The target is large ribosomal subunit protein eL33A.

Target sequence: MAESHRLYVKGKHLSYQRSKRVNNPNVSLIKIEGVATPQDAQFYLGKRIAYVYRASKEVRGSKIRVMWGKVTRTHGNSGVVRATFRNNLPAKTFGASVRIFLYPSNI

Starting antibody Fv, with VH and VL each numbered sequentially: VH: QVQLQQWGAGLLKPSETLSLTCAVYGGSFRHAIYSWIRQPPGKGLEWIGEIIDDGTAYYNPSLKSRVTMSVDTSKNQFSLKVSSVTAADTAVYFCARLGILETDEEVWGKGTTVTVSS VL: QSVLTQPPSASGTPGQRVSISCSGSSSDVRLVYVWWYQQLPGTAPKLLIFLNNRRPSGVPDRFSGSKSGTSASLAISGLRSEDEADYYCAAFGSGLPGAVFGTGTKVTVL

A model of the two together, with the target as the first chain:
Amino acid sequence: MAESHRLYVKGKHLSYQRSKRVNNPNVSLIKIEGVATPQDAQFYLGKRIAYVYRASKEVRGSKIRVMWGKVTRTHGNSGVVRATFRNNLPAKTFGASVRIFLYPSNI
Amino acid sequence: QVQLQQWGAGLLKPSETLSLTCAVYGGSFRHAIYSWIRQPPGKGLEWIGEIIDDGTAYYNPSLKSRVTMSVDTSKNQFSLKVSSVTAADTAVYFCARLGILETDEEVWGKGTTVTVSS
Amino acid sequence: QSVLTQPPSASGTPGQRVSISCSGSSSDVRLVYVWWYQQLPGTAPKLLIFLNNRRPSGVPDRFSGSKSGTSASLAISGLRSEDEADYYCAAFGSGLPGAVFGTGTKVTVL
Repeated sequence: MAESHRLYVKGKHLSYQRSKRVNNPNVSLIKIEGVATPQDAQFYLGKRIAYVYRASKEVRGSKIRVMWGKVTRTHGNSGVVRATFRNNLPAKTFGASVRIFLYPSNI
Repeated sequence: QVQLQQWGAGLLKPSETLSLTCAVYGGSFRHAIYSWIRQPPGKGLEWIGEIIDDGTAYYNPSLKSRVTMSVDTSKNQFSLKVSSVTAADTAVYFCARLGILETDEEVWGKGTTVTVSS
Repeated sequence: QSVLTQPPSASGTPGQRVSISCSGSSSDVRLVYVWWYQQLPGTAPKLLIFLNNRRPSGVPDRFSGSKSGTSASLAISGLRSEDEADYYCAAFGSGLPGAVFGTGTKVTVL
């Protein structure tokens, strides 16, 4: 398989944050590859995160779309993080890959 | 296959502004992170900054006060400006494209030699 | 100032294994994501290793990377004359101001 590396690590969109009564679709839970503790997860706070997908319609020469977000805080004790996206990720993307960029996020 | 071509003035006097441009060919300008890296003669690599296709930029803190990067998506180009240059800015300057798609490869320009006269 | 320190040089004879270390300049630096570049004379750097220990397609498996909390290493097994080049680590990590390059190592094949 051709490997694309870059300044990102892979993650997985697990679910939305839940309260006792409702999901909060504004906040997505992300499992980052290789991150098993809150201490390791803390490195990723503020990093940009992308959901990359292919659409049926071409725009500006590409069918590839990117939904941008940001890692906001740690979640729980197993290295999961919370992320918010400019447009909320749809529920159909549970289990889908996301990309967390490693360069500093000082925007 | 994506390729980068870079250009700009190679000889500057102190206090002038360095201006370099890099153009993307053979692929989409979108969905990538664009970088500038420099290498002084006989020395190692120094990261200058990165910019994404929406114009959001991140700069090396040691250079941040003098550096501006920009994109021109209509021309598939990104640019670097370094103000108030001194002899310490003499280096080979590389542009690079880091694609975020699974099949993308990291691509570097061939470098532009910039000399700041004393 | 936080930098990634590498030995200035390393050498070996053809067929040998050469290792290059990469570490933070202070005890506060912990490496999280490490990658390595090879730079042949007069050319732009080429990516050898990303995500600590993974190889892009087209990079021979005699190049390998490893990382422990404060340091990383590139190993070249089966050294060949064409491996004579400068090698740079780069990393993100705790205690770094963002992505930084290492100081570089010149590998000489004897």

All structures and effects on binding here are computed, so they are presumably sensible estimates, but none has been measured.

What does VH E106W do to the starting design?

Predicted affinity falls. VH Glu106, in CDR-H3, hydrogen bonds to target His5, whereas the tryptophan variant cannot be placed reliably on the target. Losing a compact polar partner for the histidine may be the cause. The starting design remains the template, the best design so far, on which each step builds.

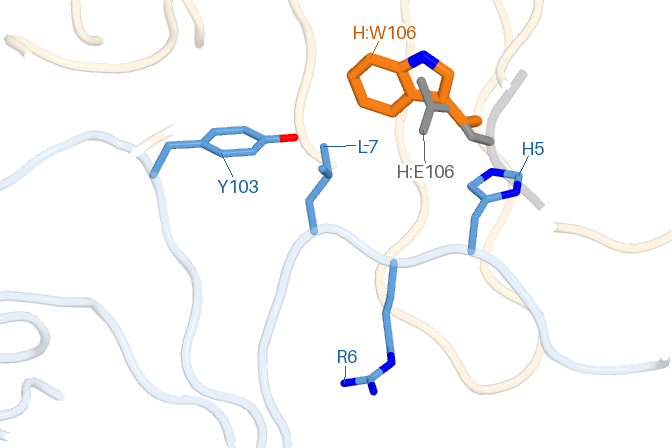
VH E106W near target His5, Arg6, Leu7 and Tyr103, with the old side chain gray, the new one orange and target residues blue. Throughout, dashed lines are the polar contacts of just the one model drawn; the text follows the consensus of the predictions, so the two can differ.

What about shortening the neighboring acid with VH E105D?

This swap is predicted to be tolerated, without improving on the template. VH Glu105 has no consistent contact, and aspartate only grazes target His5. Contacts appear elsewhere, including a salt bridge from VL Arg30 to target Asp40, but bring no net benefit, so glutamate stays.

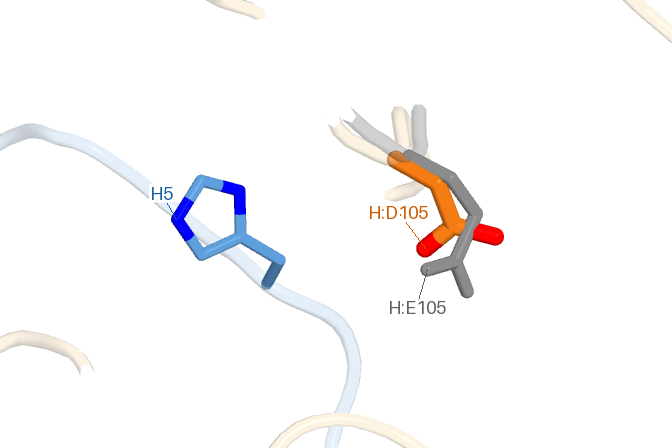
VH E105D beside target His5, with the old binder laid onto the new pose.

How do VH G99L and VL F50H fare together?

The pair is predicted to be damaging and is dropped. In the template, VH Gly99 brushes target Ser4, and VL Phe50 lies against target Glu3, Ser4 and His5. The variant has no dependable pose. Leucine might crowd CDR-H3, or histidine might cover the target's N-terminal stretch less well, but their effects cannot be separated.

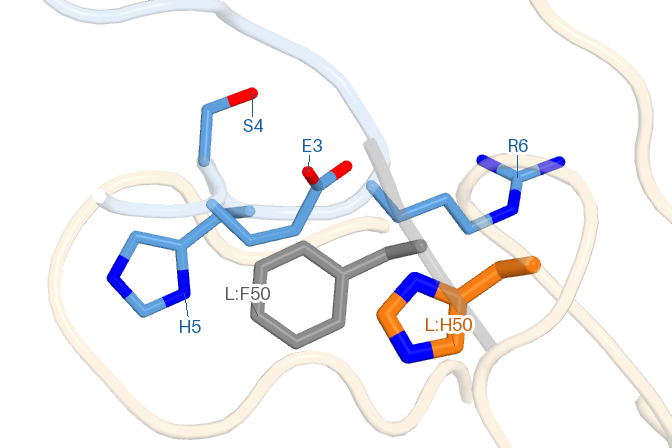
VL F50H with target Glu3, Ser4, His5 and Arg6.

What follows from trimming CDR-L2 with VL L51A?

Predicted affinity holds about level, and the template stands. VL Leu51 makes only glancing contact with target Val9, and alanine has no steady partner. The pose shifts, adding a hydrogen bond from VL Tyr33 to the target His5 backbone and parting VL Trp35 from target Leu7. The leucine's bulk seems to contribute little here.

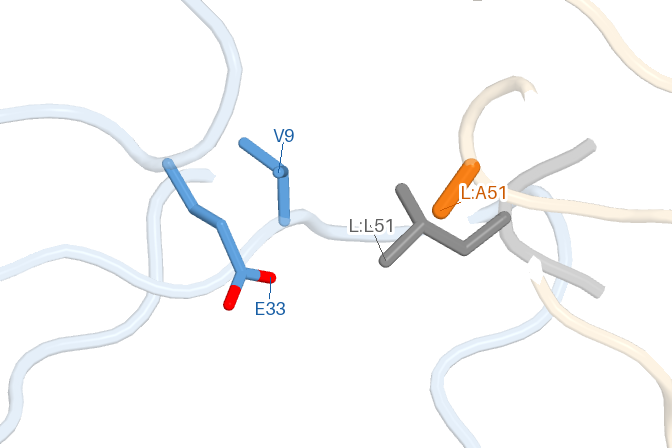
VL L51A with target Val9 and Glu33.

What happens with VH I52W, in CDR-H2?

Predicted affinity rises sharply, making this the new template. VH Ile52 rests against target Arg48 alone, while tryptophan also reaches target Trp68 and Tyr103. A broad ring probably suits this patch because it can meet the arginine and both aromatics at once. Nearby, VH Trp47 gains contact with target Ser105 and Asn106, although VH Ile100 loses its backbone hydrogen bond to target Arg99.

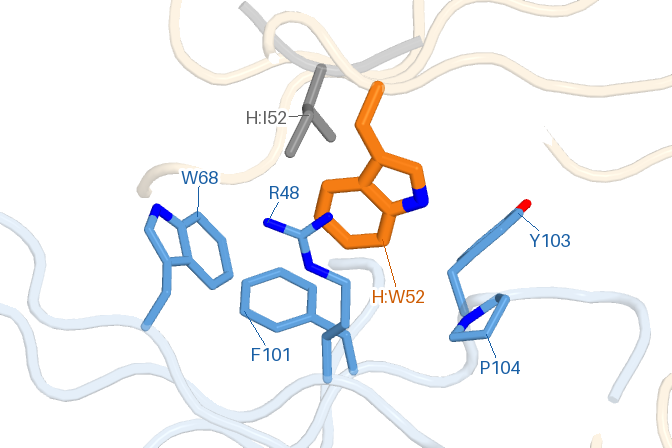
VH I52W among target Arg48, Trp68, Phe101, Tyr103 and Pro104.

What comes of combining VH L98N with VL S94F?

The combination is predicted to be advantageous, and both swaps join the template. VH Leu98 touches target Leu7 and Tyr103; asparagine keeps the first contact and gives up the second, while hydrogen bonding to target His5. In CDR-L3, VL Ser94 has no regular partner, but phenylalanine settles against target Gln42 and Phe43. The gain could come from the new polar bond, the added nonpolar surface or both.

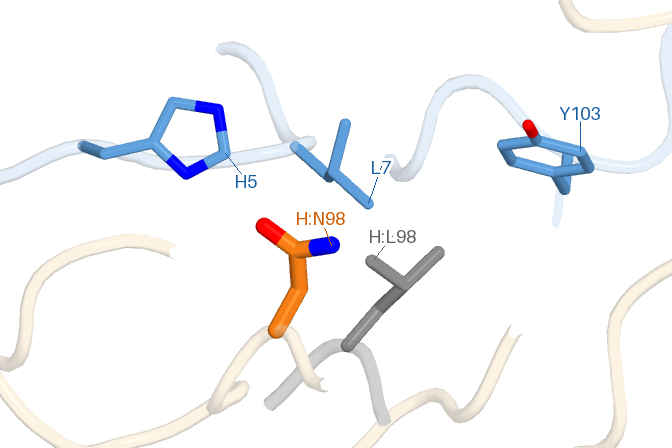
VH L98N with target His5, Leu7 and Tyr103.

How does the design respond to two tyrosines, VH W52Y and VL F94Y?

Predicted affinity rises, and the template takes on both. VH Tyr52 lacks tryptophan's contact with target Phe101, but keeps Arg48, Trp68 and Tyr103 and adds a hydrogen bond to the Tyr103 backbone. VL Tyr94 leaves target Gln42, stays against Phe43 and bonds to the backbones of Gln39 and Phe43. Each tyrosine combines ring contact with hydrogen bonding, though this step alone cannot say which matters.

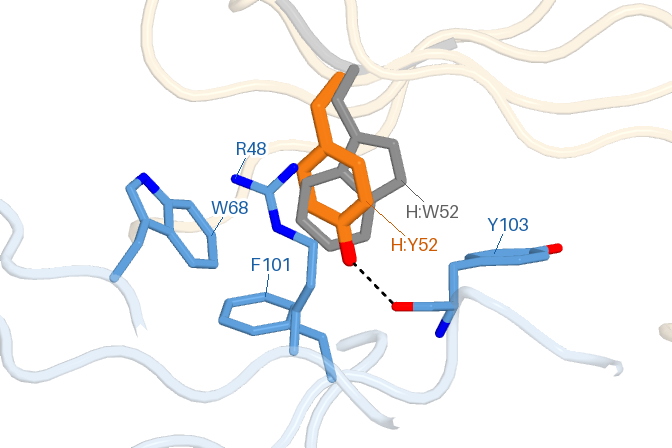
VH W52Y with target Arg48, Trp68, Phe101 and Tyr103.

What if one is reversed, with VH Y52W?

The reversal is predicted to be damaging, so tyrosine stays. Tryptophan regains target Phe101 but forfeits the hydrogen bond to the target Tyr103 backbone. Taken with the isoleucine result, this suggests that the site rewards an aromatic ring, and that a well-placed hydroxyl is worth more than extra ring surface.

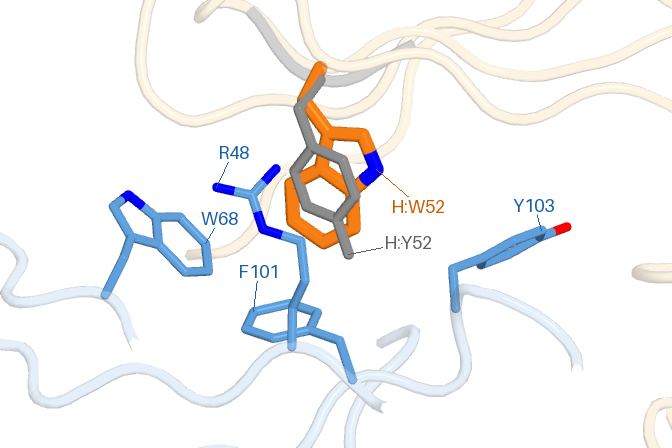
VH Y52W with target Arg48, Trp68, Phe101 and Tyr103.

And the other reversal, VL Y94F?

It is predicted to be tolerated, leaving the template as it is. Phenylalanine loses the hydrogen bonds to the target Gln39 and Phe43 backbones, but still leans on Phe43 and recovers Gln42. This hydroxyl appears dispensable, which points to VH Tyr52 as the main source of the two tyrosines' benefit.

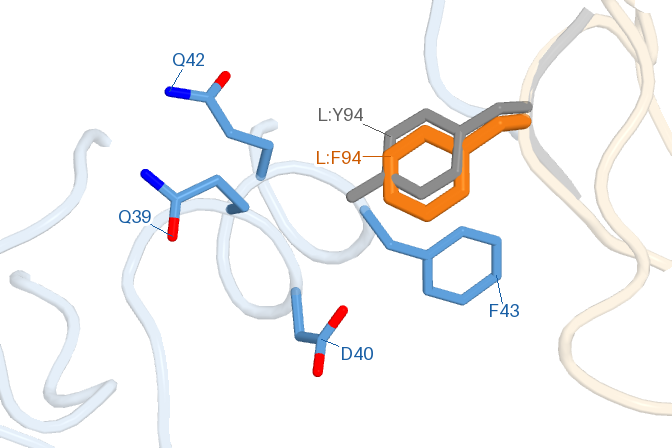
VL Y94F with target Gln39, Asp40, Gln42 and Phe43.

What is the effect of removing two charges with VH R30L and VH E102Y?

Predicted affinity hardly moves, and neither swap is kept. VH Leu30 contacts target Arg60 as the arginine does. VH Glu102 touches and hydrogen bonds to target Tyr8, whereas tyrosine merely skims target Ser4, His5, Tyr8 and Arg99. VH Tyr52 also stops resting against target Tyr103. These changes may each be minor, or they may offset one another.

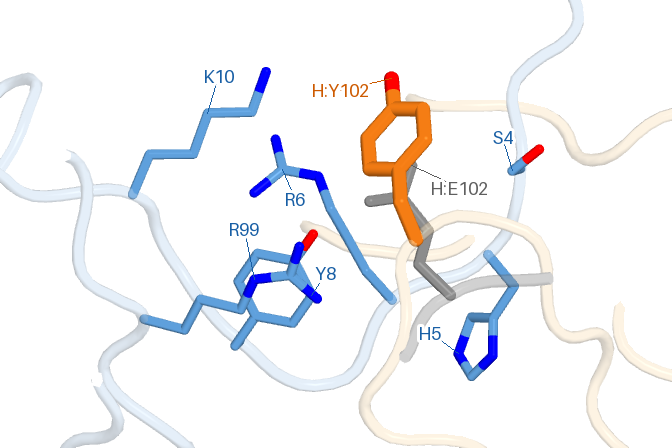
VH E102Y near target Ser4, His5, Tyr8 and Arg99.

Where do VL R54K and VL L96E lead?

Predicted affinity falls, so the template is unchanged. Like the arginine, VL Lys54 forms a salt bridge with target Glu3 and sits near the positive target Arg6. Neither residue at VL position 96 has a steady contact. Elsewhere, VL Tyr94 loses its hydrogen bonds and VH Tyr52 its packing against target Tyr103, but similar losses are tolerated separately in earlier steps. The contacts do not clearly explain this result.

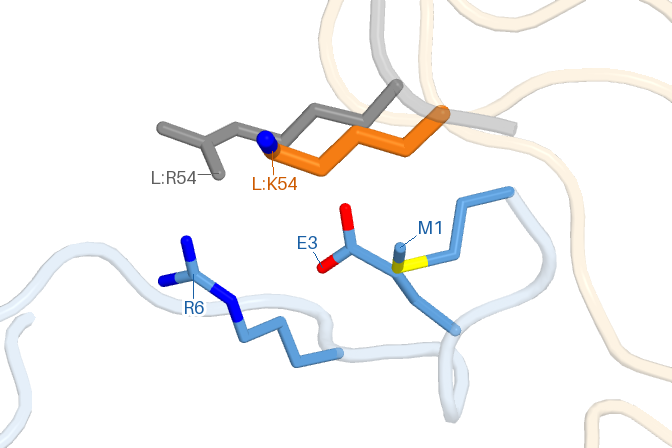
VL R54K with target Met1, Glu3 and Arg6.

How about VL R54M with VL R55F?

These CDR-L2 swaps are predicted to be tolerated, and are not carried forward. VL Met54 gives up the salt bridge to target Glu3 but lies against target Arg6 without charge repulsion, possibly an even trade. VL Phe55 keeps the arginine's backbone-to-backbone bond with target Glu3, while the one with Met1 disappears, as does the bond from VL Ser57 to target Glu3.

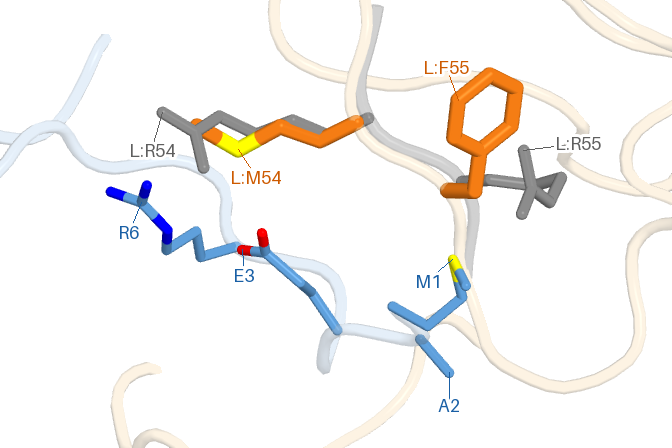
VL R54M and R55F with target Met1, Ala2, Glu3 and Arg6.

What does pairing VH D54Q with VL R54Y do?

This step is predicted to be damaging and is set aside. VH Asp54 forms salt bridges with target Arg48 and Arg86, whereas neutral glutamine scarcely reaches Arg86. VL Tyr54 still touches target Glu3, without a salt bridge. Since that bridge is also absent in the tolerated methionine variant, losing the VH acid is the likelier cause, though no variant isolates it.

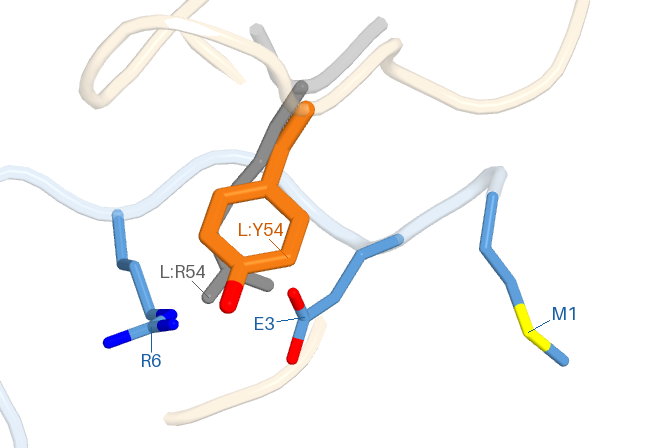
VL R54Y with target Met1, Glu3 and Arg6.

What happens when VL L51D puts an acid beside target Arg6?

Predicted affinity falls, and leucine stays. In this template VL Leu51 rests against target Arg6, and aspartate turns that contact into a salt bridge. However, VL Val32 and Tyr33 both lose target Phe43, even as VL Tyr94 gains target Asp40 and Tyr44. The new charge pair may come at the expense of more useful nonpolar packing.

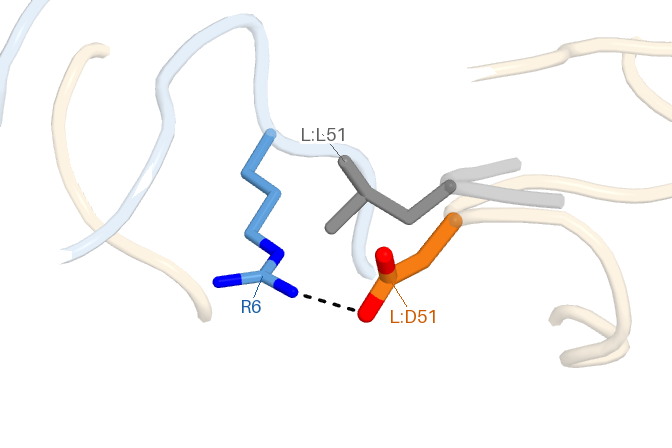
VL L51D beside target Arg6, with the old binder laid onto the new pose.

How does VL G93F, in CDR-L3, turn out?

The swap is predicted to be damaging, so the template keeps glycine. Phenylalanine, like glycine, only grazes target Phe43. Meanwhile VL Tyr94 loses its bond to that residue's backbone, and VH Tyr52 no longer lies against target Tyr103. The loop may need glycine's small size or flexibility.

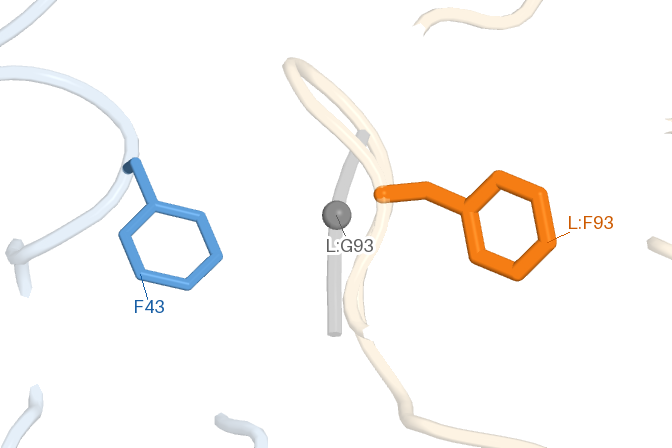
VL G93F beside target Phe43.

What does VH N98K change?

Predicted affinity falls, and asparagine is retained. Lysine preserves the contact with target Leu7 but loses the hydrogen bond to target His5. A short, neutral amide probably fits between these residues better than a long, charged side chain.

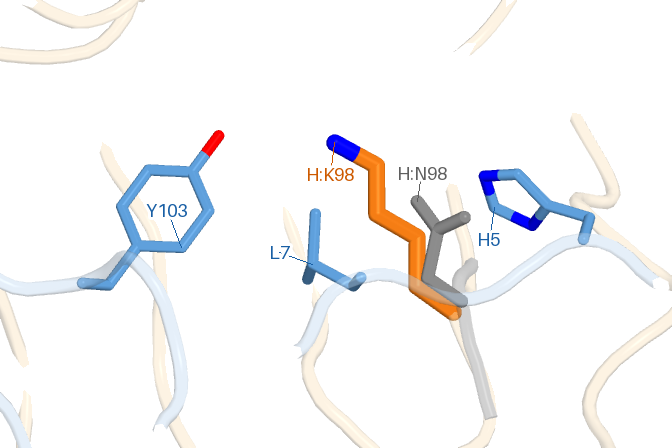
VH N98K with target His5, Leu7 and Tyr103.

Which design ranks highest overall?

It is the template carrying VH I52Y, VH L98N and VL S94Y. Its predicted affinity is far above that of the starting design, and its interface is modelled with confidence.

Its sequence: VH: QVQLQQWGAGLLKPSETLSLTCAVYGGSFRHAIYSWIRQPPGKGLEWIGEIYDDGTAYYNPSLKSRVTMSVDTSKNQFSLKVSSVTAADTAVYFCARNGILETDEEVWGKGTTVTVSS VL: QSVLTQPPSASGTPGQRVSISCSGSSSDVRLVYVWWYQQLPGTAPKLLIFLNNRRPSGVPDRFSGSKSGTSASLAISGLRSEDEADYYCAAFGYGLPGAVFGTGTKVTVL

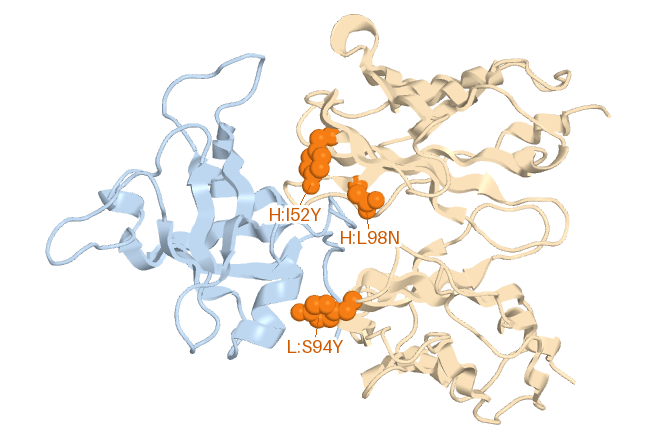
The whole final complex, with the target pale blue, the binder pale orange and the side chains that differ from the start as orange spheres.

What does this target want from a binder?

The predictions most clearly favor an aromatic at VH position 52, against target Arg48, Trp68 and Tyr103, preferably a tyrosine that also bonds to the backbone. They favor VH Asn98, beside target His5 and Leu7, together with a ring at VL position 94 against target Phe43, where phenylalanine and tyrosine serve about equally. Less directly, they support keeping the acid at VH Asp54, facing target Arg48 and Arg86, and the packing of VL Val32 and Tyr33 around target Phe43.

They disfavor tryptophan at VH position 106, lysine at VH position 98, phenylalanine at VL position 93 and aspartate at VL position 51. Added bulk is predicted to help where it reaches new target surface, and even a new salt bridge can leave predicted affinity lower when the surrounding packing is lost.